The target is large ribosomal subunit protein uL24 from Methanonatronarchaeia: MTKQPRKQRKNRSNAPLHKRQKFMGANLSKKMQEKFDKKTMPVRVGDEVEVVRGDYKGEKGEVTEVDMKNERIAIEGVTIRKSDESQEPAYIHPSNIKIIDLDTSDRMRVKKLER

The starting binder is a nanobody, numbered sequentially along its chain: EVQLVESGGGVVQPGGSLRLSCAASGSIFSRYNMAWYRQAPGKQRELVALIKSDGSTESADSVKGRFTISRVNAKDTVYLQMNSLRPEDTALYYCYMKRKRILSSKEYWGQGTLVTVSS

Predicted complex (target, then binder):
């Protein structure tokens, strides 16, 4: 017999939830931590990352997709080969990567980094 | 790795039109500025037109009013519509993308598509 007691904590829609959505956070590489005096940054499309855990440990590439809802990313060249020989992205959680370079195509990100 | 593949070049008479396409793979196209460059034999490679990620465009003075750059982000494709072609537009046309990062940036070039305008 299974119970589902979640209904009574009908949390009011959390206004701070948007801050969590910005926290697709991943560790920065040591070099980047020293440069920006930060340990983590939200990962974005265009960043270069290295996988640090799991089946794809050691793979590096550009982030091609960021899925905030499912908290996962896709990385260029990191794919799963299906039985029909097609390939699809191997989605990876941000906790399993480190950011080794930051994309600067977004001017708002650049402005924030300058502060 | 990012690859850029141009198509649409060919031989056309003066006053004619061509539409060049550049398909990008291996990256998120919509975040990057894209450009067309051209190089005629014995000349330096020159910018023809640029389209930014926000959709704004710039063109070289020599092609303003005749060439239009556009992009379709859902298809990862940039286009160059070339109208009122002149013999001086004969060149190898290259698609270009620059990926900007803090520690390094990379430039990506296609292999080029040849446009010949002959009278």
């Amino acid at each position: 017999m299974t119970k589902q007691p979640r209904k009574q904590r009908k949390n009011r829609s959390n206004a701070p939830l948007h801050k969590r959505q910005k926290f697709m956070g991943a560790n920065l590489s040591k070099k980047m931590q020293e440069k920006f005096d930060k340990k983590t940054m939200p990962v974005r499309v265009g960043d270069e990352v290295e996988v640090v855990r799991g089946d794809y440990k050691g793979e590096k590439g550009e982030v091609t997709e960021v899925d905030m809802k499912n908290e996962r990313i896709a990385i260029e060249g990191v794919t799963i080969r299906k039985s029909d020989e097609s390939q699809e992205p191997a989605y990876i959680h941000p906790s399993n990567i480190k950011i080794i370079d930051l994309d600067t195509s977004d001017r708002m990100r650049v402005k924030k980094l300058e502060r | 790795e990012v690859q850029l593949v141009e198509s649409g070049g060919g031989v056309v008479q003066p006053g004619g039109s061509l539409r060049l396409s550049c398909a990008a793979s291996g990256s998120i196209f919509s975040r990057y500025n894209m450009a067309w460059y051209r190089q005629a034999p014995g000349k330096q490679r020159e910018l023809v037109a640029l389209i930014k990620s926000d959709g704004s465009t710039e063109s070289a003075d020599s092609v303003k009013g005749r060439f239009t750059i556009s992009r379709v982000n859902a298809k990862d494709t940039v286009y160059l519509q070339m109208n009122s072609l002149r013999p001086e537009d004969t060149a190898l046309y290259y698609c270009y993308m620059k990926r900007k990062r803090i520690l390094s940036s990379k430039e990506y070039w296609g292999q080029g598509t040849l446009v010949t305008v002959s009278s």

All structures and binding changes here come from computer predictions, not measurements.

If L103K and S104N were made in the binder's CDR3, would binding suffer?

Result: Yes, predicted binding suffers. Neither this variant nor the start settles into a reliable pose, so contacts cannot tell us why. The start remains our template, the best design so far.

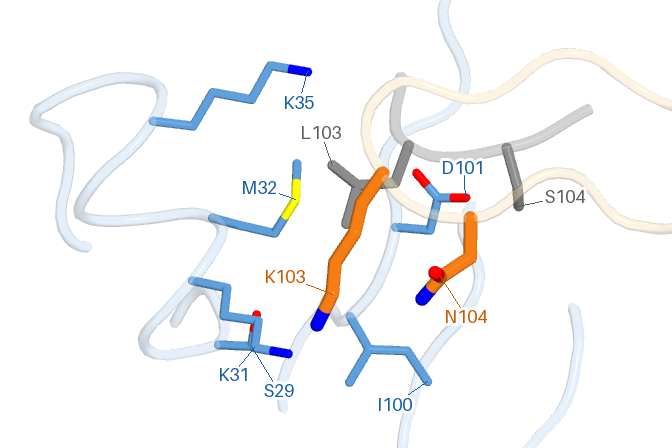
L103K and S104N near target Lys31, Lys35 and Asp101, with old side chains gray, new ones orange and target residues blue, as in all close-ups. Throughout, dashed lines are the polar contacts of just the one model drawn; the text counts only contacts that most of the models share.

Does binding rise after G26Y in CDR1?

Result: Yes, it rises in the model, and a credible pose appears. Where glycine offered no side chain, binder Tyr26 hydrogen-bonds to target Glu62 and rests against both it and Glu76. A ring tipped with a hydroxyl plausibly suits this acidic surface. G26Y joins the template.

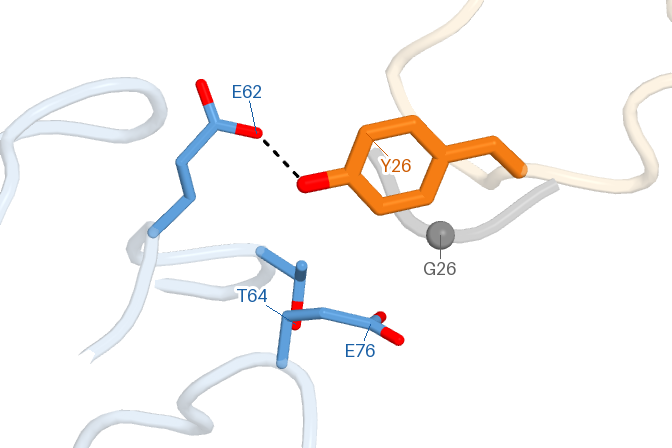
G26Y with target Glu62, Thr64 and Glu76.

True or false: R99H with S104R, both in CDR3, strengthens binding.

Result: False; predicted binding gets much weaker, and the pose becomes uncertain. Binder Arg99 had formed salt bridges with target Glu62 and Asp103 and a hydrogen bond to the Gly46 backbone, while binder Ser104 hydrogen-bonded to target Asp101. Histidine is shorter than arginine and mostly neutral, and arginine is much bulkier than serine, so either mutation could be responsible.

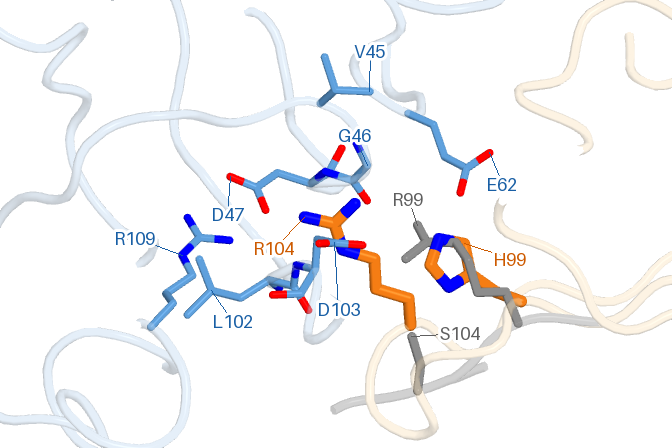
R99H and S104R laid onto the template's pose, with target Gly46, Glu62 and Asp103.

Does R99N alone favour binding or disfavour it?

Result: The prediction disfavours it, and again no dependable pose emerges. Asparagine can hydrogen-bond, but it lacks the reach and charge to bridge target Glu62 and Asp103. Binder position 99 seems to need a long, positive side chain.

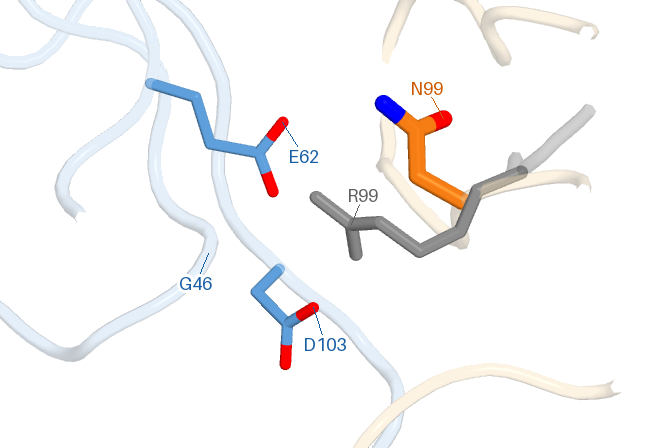
R99N with target Gly46, Glu62 and Asp103.

What happens to binding when CDR3 carries R101M?

Result: Predicted binding improves greatly. Binder Arg101 had salt bridges with target Glu48 and Glu62; Met101 gives these up and lies against target Asp47, Glu48, Asp101 and Leu102. Meanwhile binder Lys106 pairs with target Glu48, and binder Ser27 reaches target Thr64 and Glu76. A flexible, neutral side chain may fit better here while a neighbour supplies the charge. R101M is carried forward.

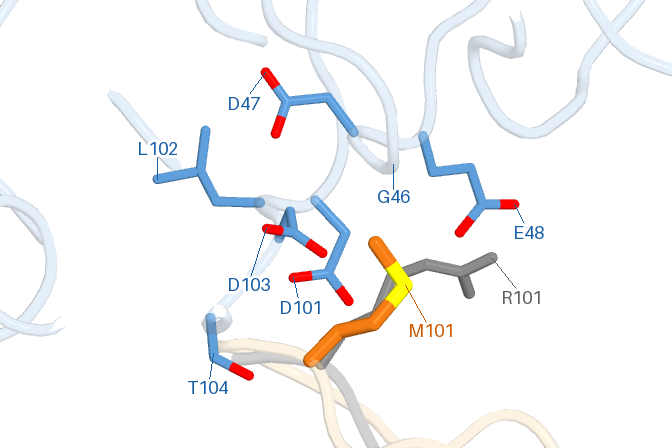
R101M with target Asp47, Glu48, Asp101 and Leu102.

Where does a variant with R31I in CDR1 and L103F in CDR3 stand relative to the template?

Result: Ahead, by prediction. Binder Arg31 had touched target Val45 and bonded to Asp103 and Ser105, whereas Ile31 only grazes target Gly46. Binder Phe103, like the leucine before it, lies against target Met32, Lys35 and Asp101, but trades Phe36 for Lys31. Binder Ile102 gains contact with target Lys35, while Ser27 loses its new contacts. These exchanges do not clearly explain the gain. Both mutations enter the template.

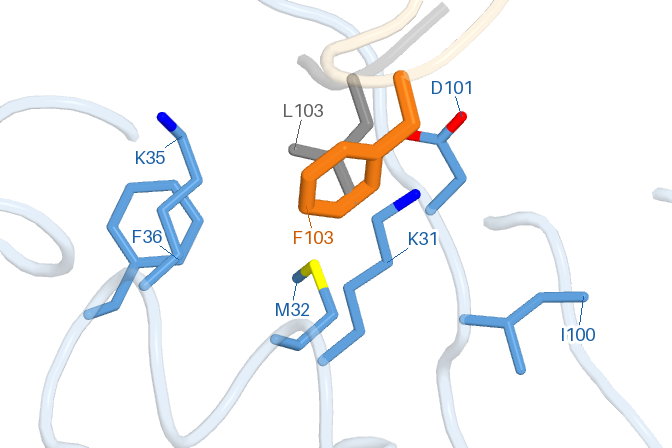
L103F with target Lys31, Met32, Lys35 and Phe36.

If K98F and R99K were made in CDR3, would binding suffer?

Result: No, it is expected to improve. Neither residue at binder position 98 steadily touches the target. Binder Lys99 keeps arginine's salt bridges to target Glu62 and Asp103 and its hydrogen bond to Gly46. Nearby, binder Ile31 now meets target Val45, and the backbone of binder Lys100 bonds to target Thr104. This round cannot divide the credit, and we keep both mutations.

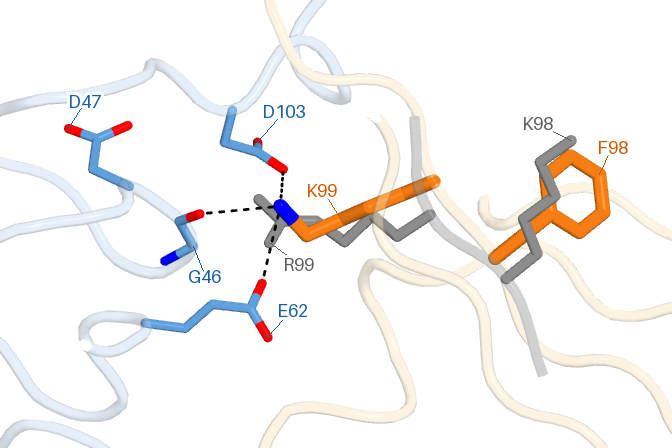
K98F and R99K with target Gly46, Glu62 and Asp103.

Determine whether binding rises after K99R and M101Y.

Result: No, the computed binding falls. Binder Tyr101 hydrogen-bonds to target Gly46 and Glu62, the very partners that position 99 loses, leaving binder Arg99 with only target Asp103. The bond from binder Lys100 to target Thr104 also goes. The two new side chains may compete for one site.

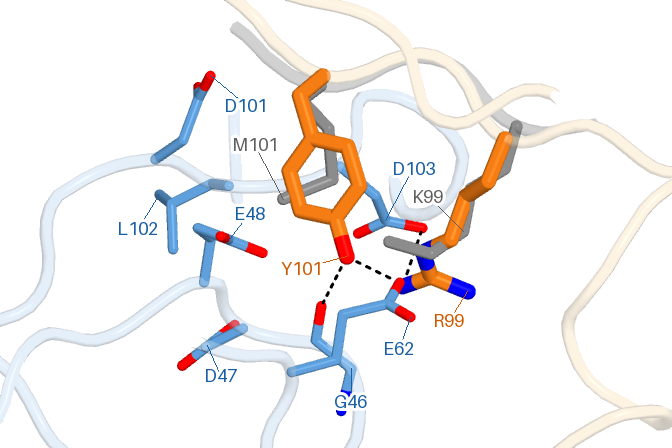
K99R and M101Y with target Gly46, Glu62 and Asp103.

True or false: Y32R in CDR1 with I102R in CDR3 strengthens binding.

Result: False; modelled binding is far weaker. Binder Arg32 replaces tyrosine's hydrogen bond to target Glu62 with salt bridges to Glu62 and Asp103, but binder Lys99 loses target Asp103 and Gly46. Binder Ile102 had nestled among target Lys35, Phe36, Leu102 and Thr104. Arginine keeps its backbone bonds, but of that packing only Phe36 remains, and its charge sits close to target Lys35. Repulsion and competition for the acids may both contribute.

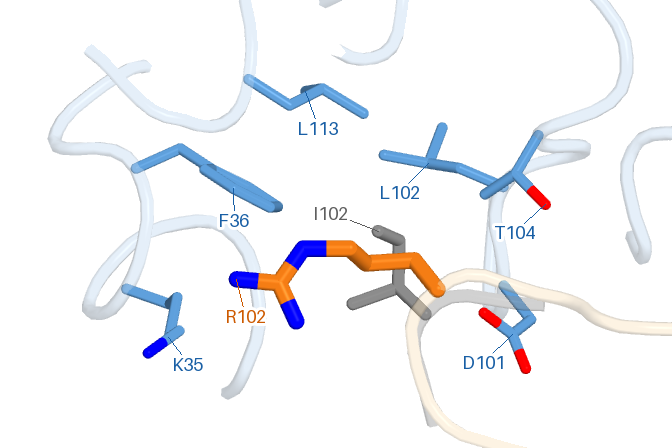
I102R with target Lys35, Phe36 and Leu102.

Does K100Y in CDR3 favour binding or disfavour it?

Result: Neither, the model suggests. Binder Lys100 holds target Thr104 through its own backbone, and tyrosine does likewise, adding a backbone-to-backbone bond. The side chain appears to matter little. The template keeps lysine.

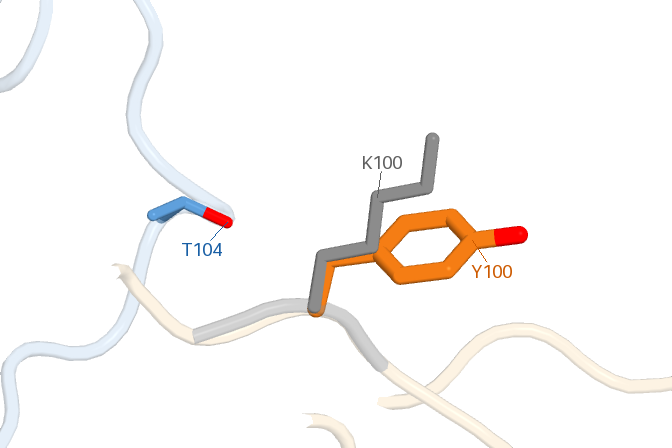
K100Y with target Thr104.

What happens to binding when the binder carries K99R alone?

Result: Predicted binding deteriorates. Binder Arg99 makes the same bonds as lysine to target Gly46, Glu62 and Asp103. However, binder Ile31 loses target Val45, and binder Met101 loses target Asp47 and Glu48. Arginine's broader tip may displace its neighbours. This also means we cannot pin the decline with K99R and M101Y on the tyrosine.

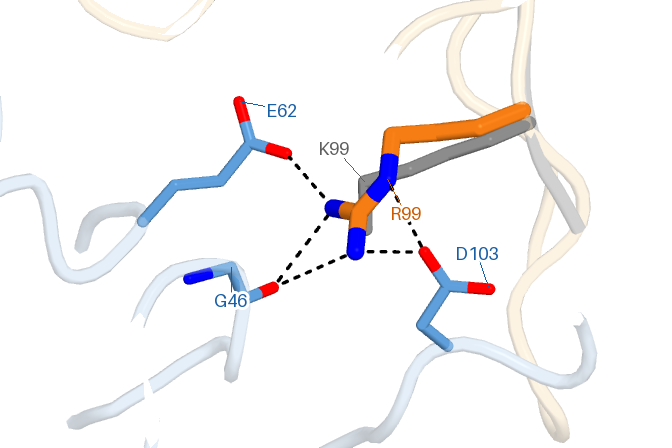
K99R with target Gly46, Glu62 and Asp103.

Where does the M101R variant stand against the template?

Result: Behind it in predicted binding. Binder Arg101 regains salt bridges to target Glu48 and Glu62 but gives up methionine's contacts with target Asp47 and Asp103. Binder Lys106 loses its bridge to target Glu48, and binder Ile31 leaves target Val45. A new salt bridge seems to be worth little when it displaces an existing one.

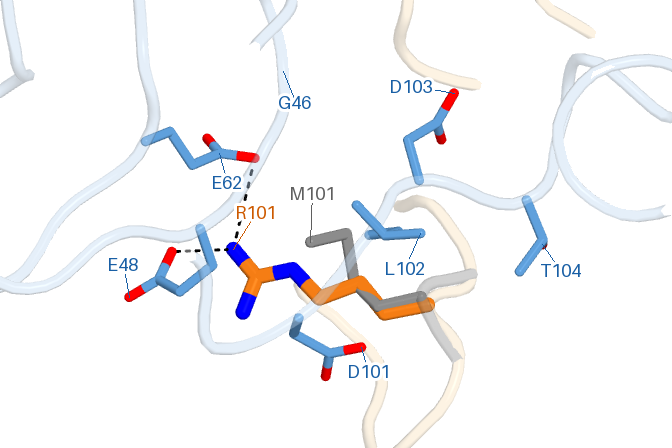
M101R with target Glu48, Glu62 and Leu102.

If F103Y and S104Q were made in CDR3, would binding suffer?

Result: No, it holds roughly steady in the prediction. Binder Tyr103 keeps phenylalanine's contacts with target Lys31, Met32, Lys35 and Asp101. Binder Gln104 loses serine's side-chain hydrogen bond to target Asp101 but retains the backbone one, which may be the more important. The template is unchanged.

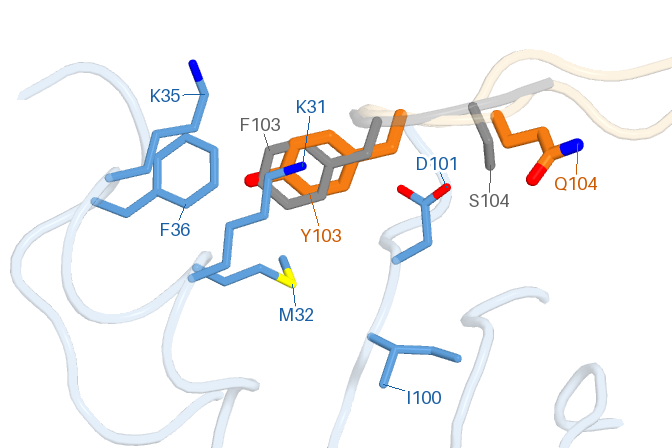
F103Y and S104Q with target Lys31, Met32, Lys35 and Asp101.

Does binding rise after I28Y in CDR1 and D54G in CDR2?

Result: No, the computed binding falls sharply. Binder Ile28 had fitted against target Val45, Glu62 and Thr64, while the larger tyrosine touches only Val45. Glycine at binder position 54 removes a salt bridge to target Arg107. Either loss could matter, and this pair cannot separate them.

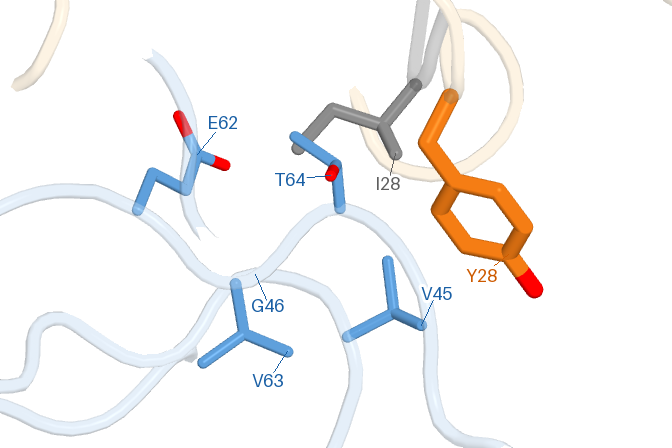
I28Y with target Val45, Glu62 and Thr64.

True or false: F103L strengthens binding.

Result: False; predicted binding is essentially unchanged. Binder Leu103 covers the same target residues as phenylalanine, including Met32 and Lys35, and keeps the backbone bond to target Asp101. A sizeable hydrophobic side chain seems sufficient, with or without a ring. The template retains Phe103.

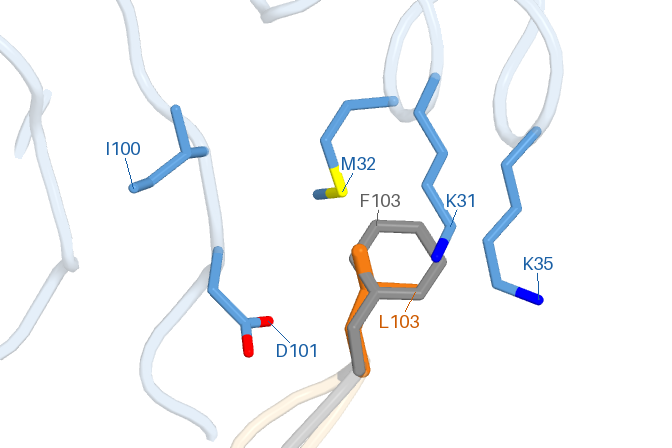
F103L with target Lys31, Met32, Lys35 and Asp101.

Does I31R together with F103L favour binding or disfavour it?

Result: The model disfavours it. Since F103L alone made little difference, the evidence points to binder Arg31. It keeps contact with target Val45 and adds bonds to Asp103 and Ser105, yet binder Ile28 loses target Val45 and binder Ile102 loses target Lys35. Perhaps another positive charge is unwelcome where binder Lys99 already pairs with target Asp103.

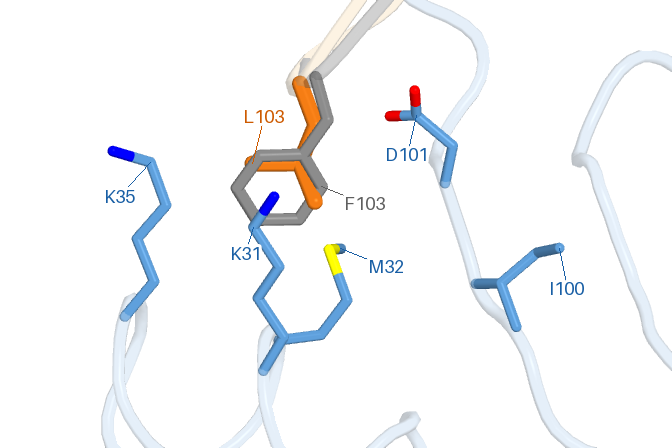
F103L, here made alongside I31R, with target Lys31, Met32 and Lys35.

What happens to binding when CDR1 carries I28D?

Result: Predicted binding deteriorates badly. Like tyrosine before it, binder Asp28 keeps target Val45 but loses Glu62 and Thr64, and binder Met101 again slips off target Glu48. A new salt bridge from binder Lys106 to target Glu62 does not compensate. Isoleucine's compact, nonpolar shape probably matters, and a negative charge near target Glu62 may add to the cost.

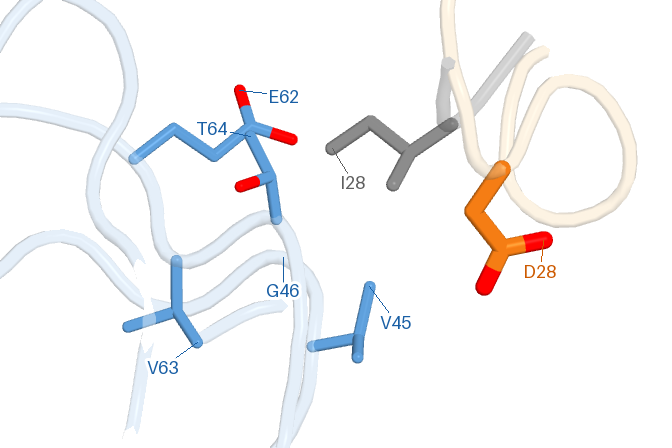
I28D with target Val45, Glu62 and Thr64.

Where does a variant with Y26I and I31L, both in CDR1, stand against the template?

Result: About level, by prediction. Binder Leu31 touches target Val45 as isoleucine did. Binder Ile26 lacks tyrosine's hydrogen bond and only brushes target Glu62 and Glu76, while binder Ser27 gains a hydrogen bond to Glu76. Tyrosine may be dispensable in this more developed interface. The template stays.

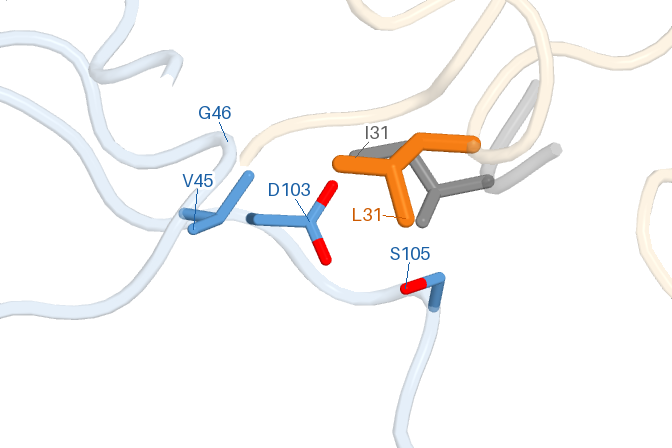
I31L with target Val45, Gly46 and Asp103.

The best design carries G26Y, R31I, K98F, R99K, R101M and L103F. It has a confidently modelled interface and is predicted to bind far better than the start: EVQLVESGGGVVQPGGSLRLSCAASYSIFSIYNMAWYRQAPGKQRELVALIKSDGSTESADSVKGRFTISRVNAKDTVYLQMNSLRPEDTALYYCYMFKKMIFSSKEYWGQGTLVTVSS

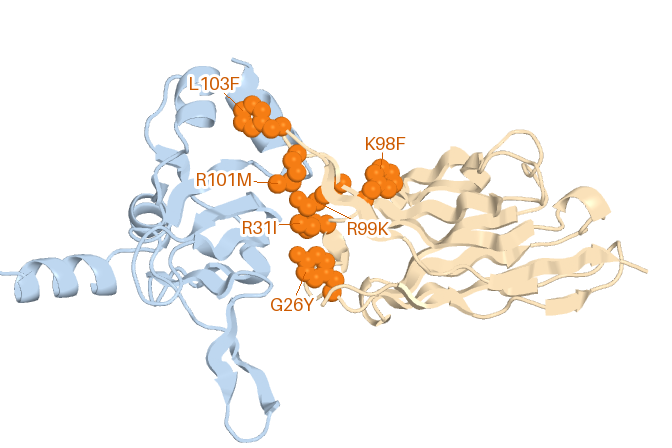
The final complex, target pale blue and binder pale orange, with side chains that differ from the start as orange spheres.

So what does this target want? The predictions favour a well-placed positive charge at binder position 99, preferably lysine, bridging target Glu62 and Asp103. Around it they favour nonpolar side chains: isoleucine at 28 against target Val45 and Thr64, isoleucine or leucine at 31, and methionine at 101, which leaves target Glu48 to binder Lys106. Binder Tyr26 and Tyr32 hydrogen-bond to target Glu62, though Tyr26 appears replaceable.

Toward the target's helix, they favour phenylalanine, leucine or tyrosine at binder position 103. Binder Ile102 against target Lys35 and Phe36, and binder Asp54 opposite target Arg107, seem worth keeping, although neither was changed alone. Binder positions 100 and 102 to 104 grip target Asp101, Leu102 and Thr104 through their backbone, and 100 and 104 tolerate some side-chain variation.

The predictions discourage short neutral residues at binder position 99, an acid or possibly a large ring at 28, and probably a positive charge facing target Lys35. Acidic as this surface is, they also count against arginine at binder positions 31 and 101, where extra salt bridges come at the expense of neighbouring contacts.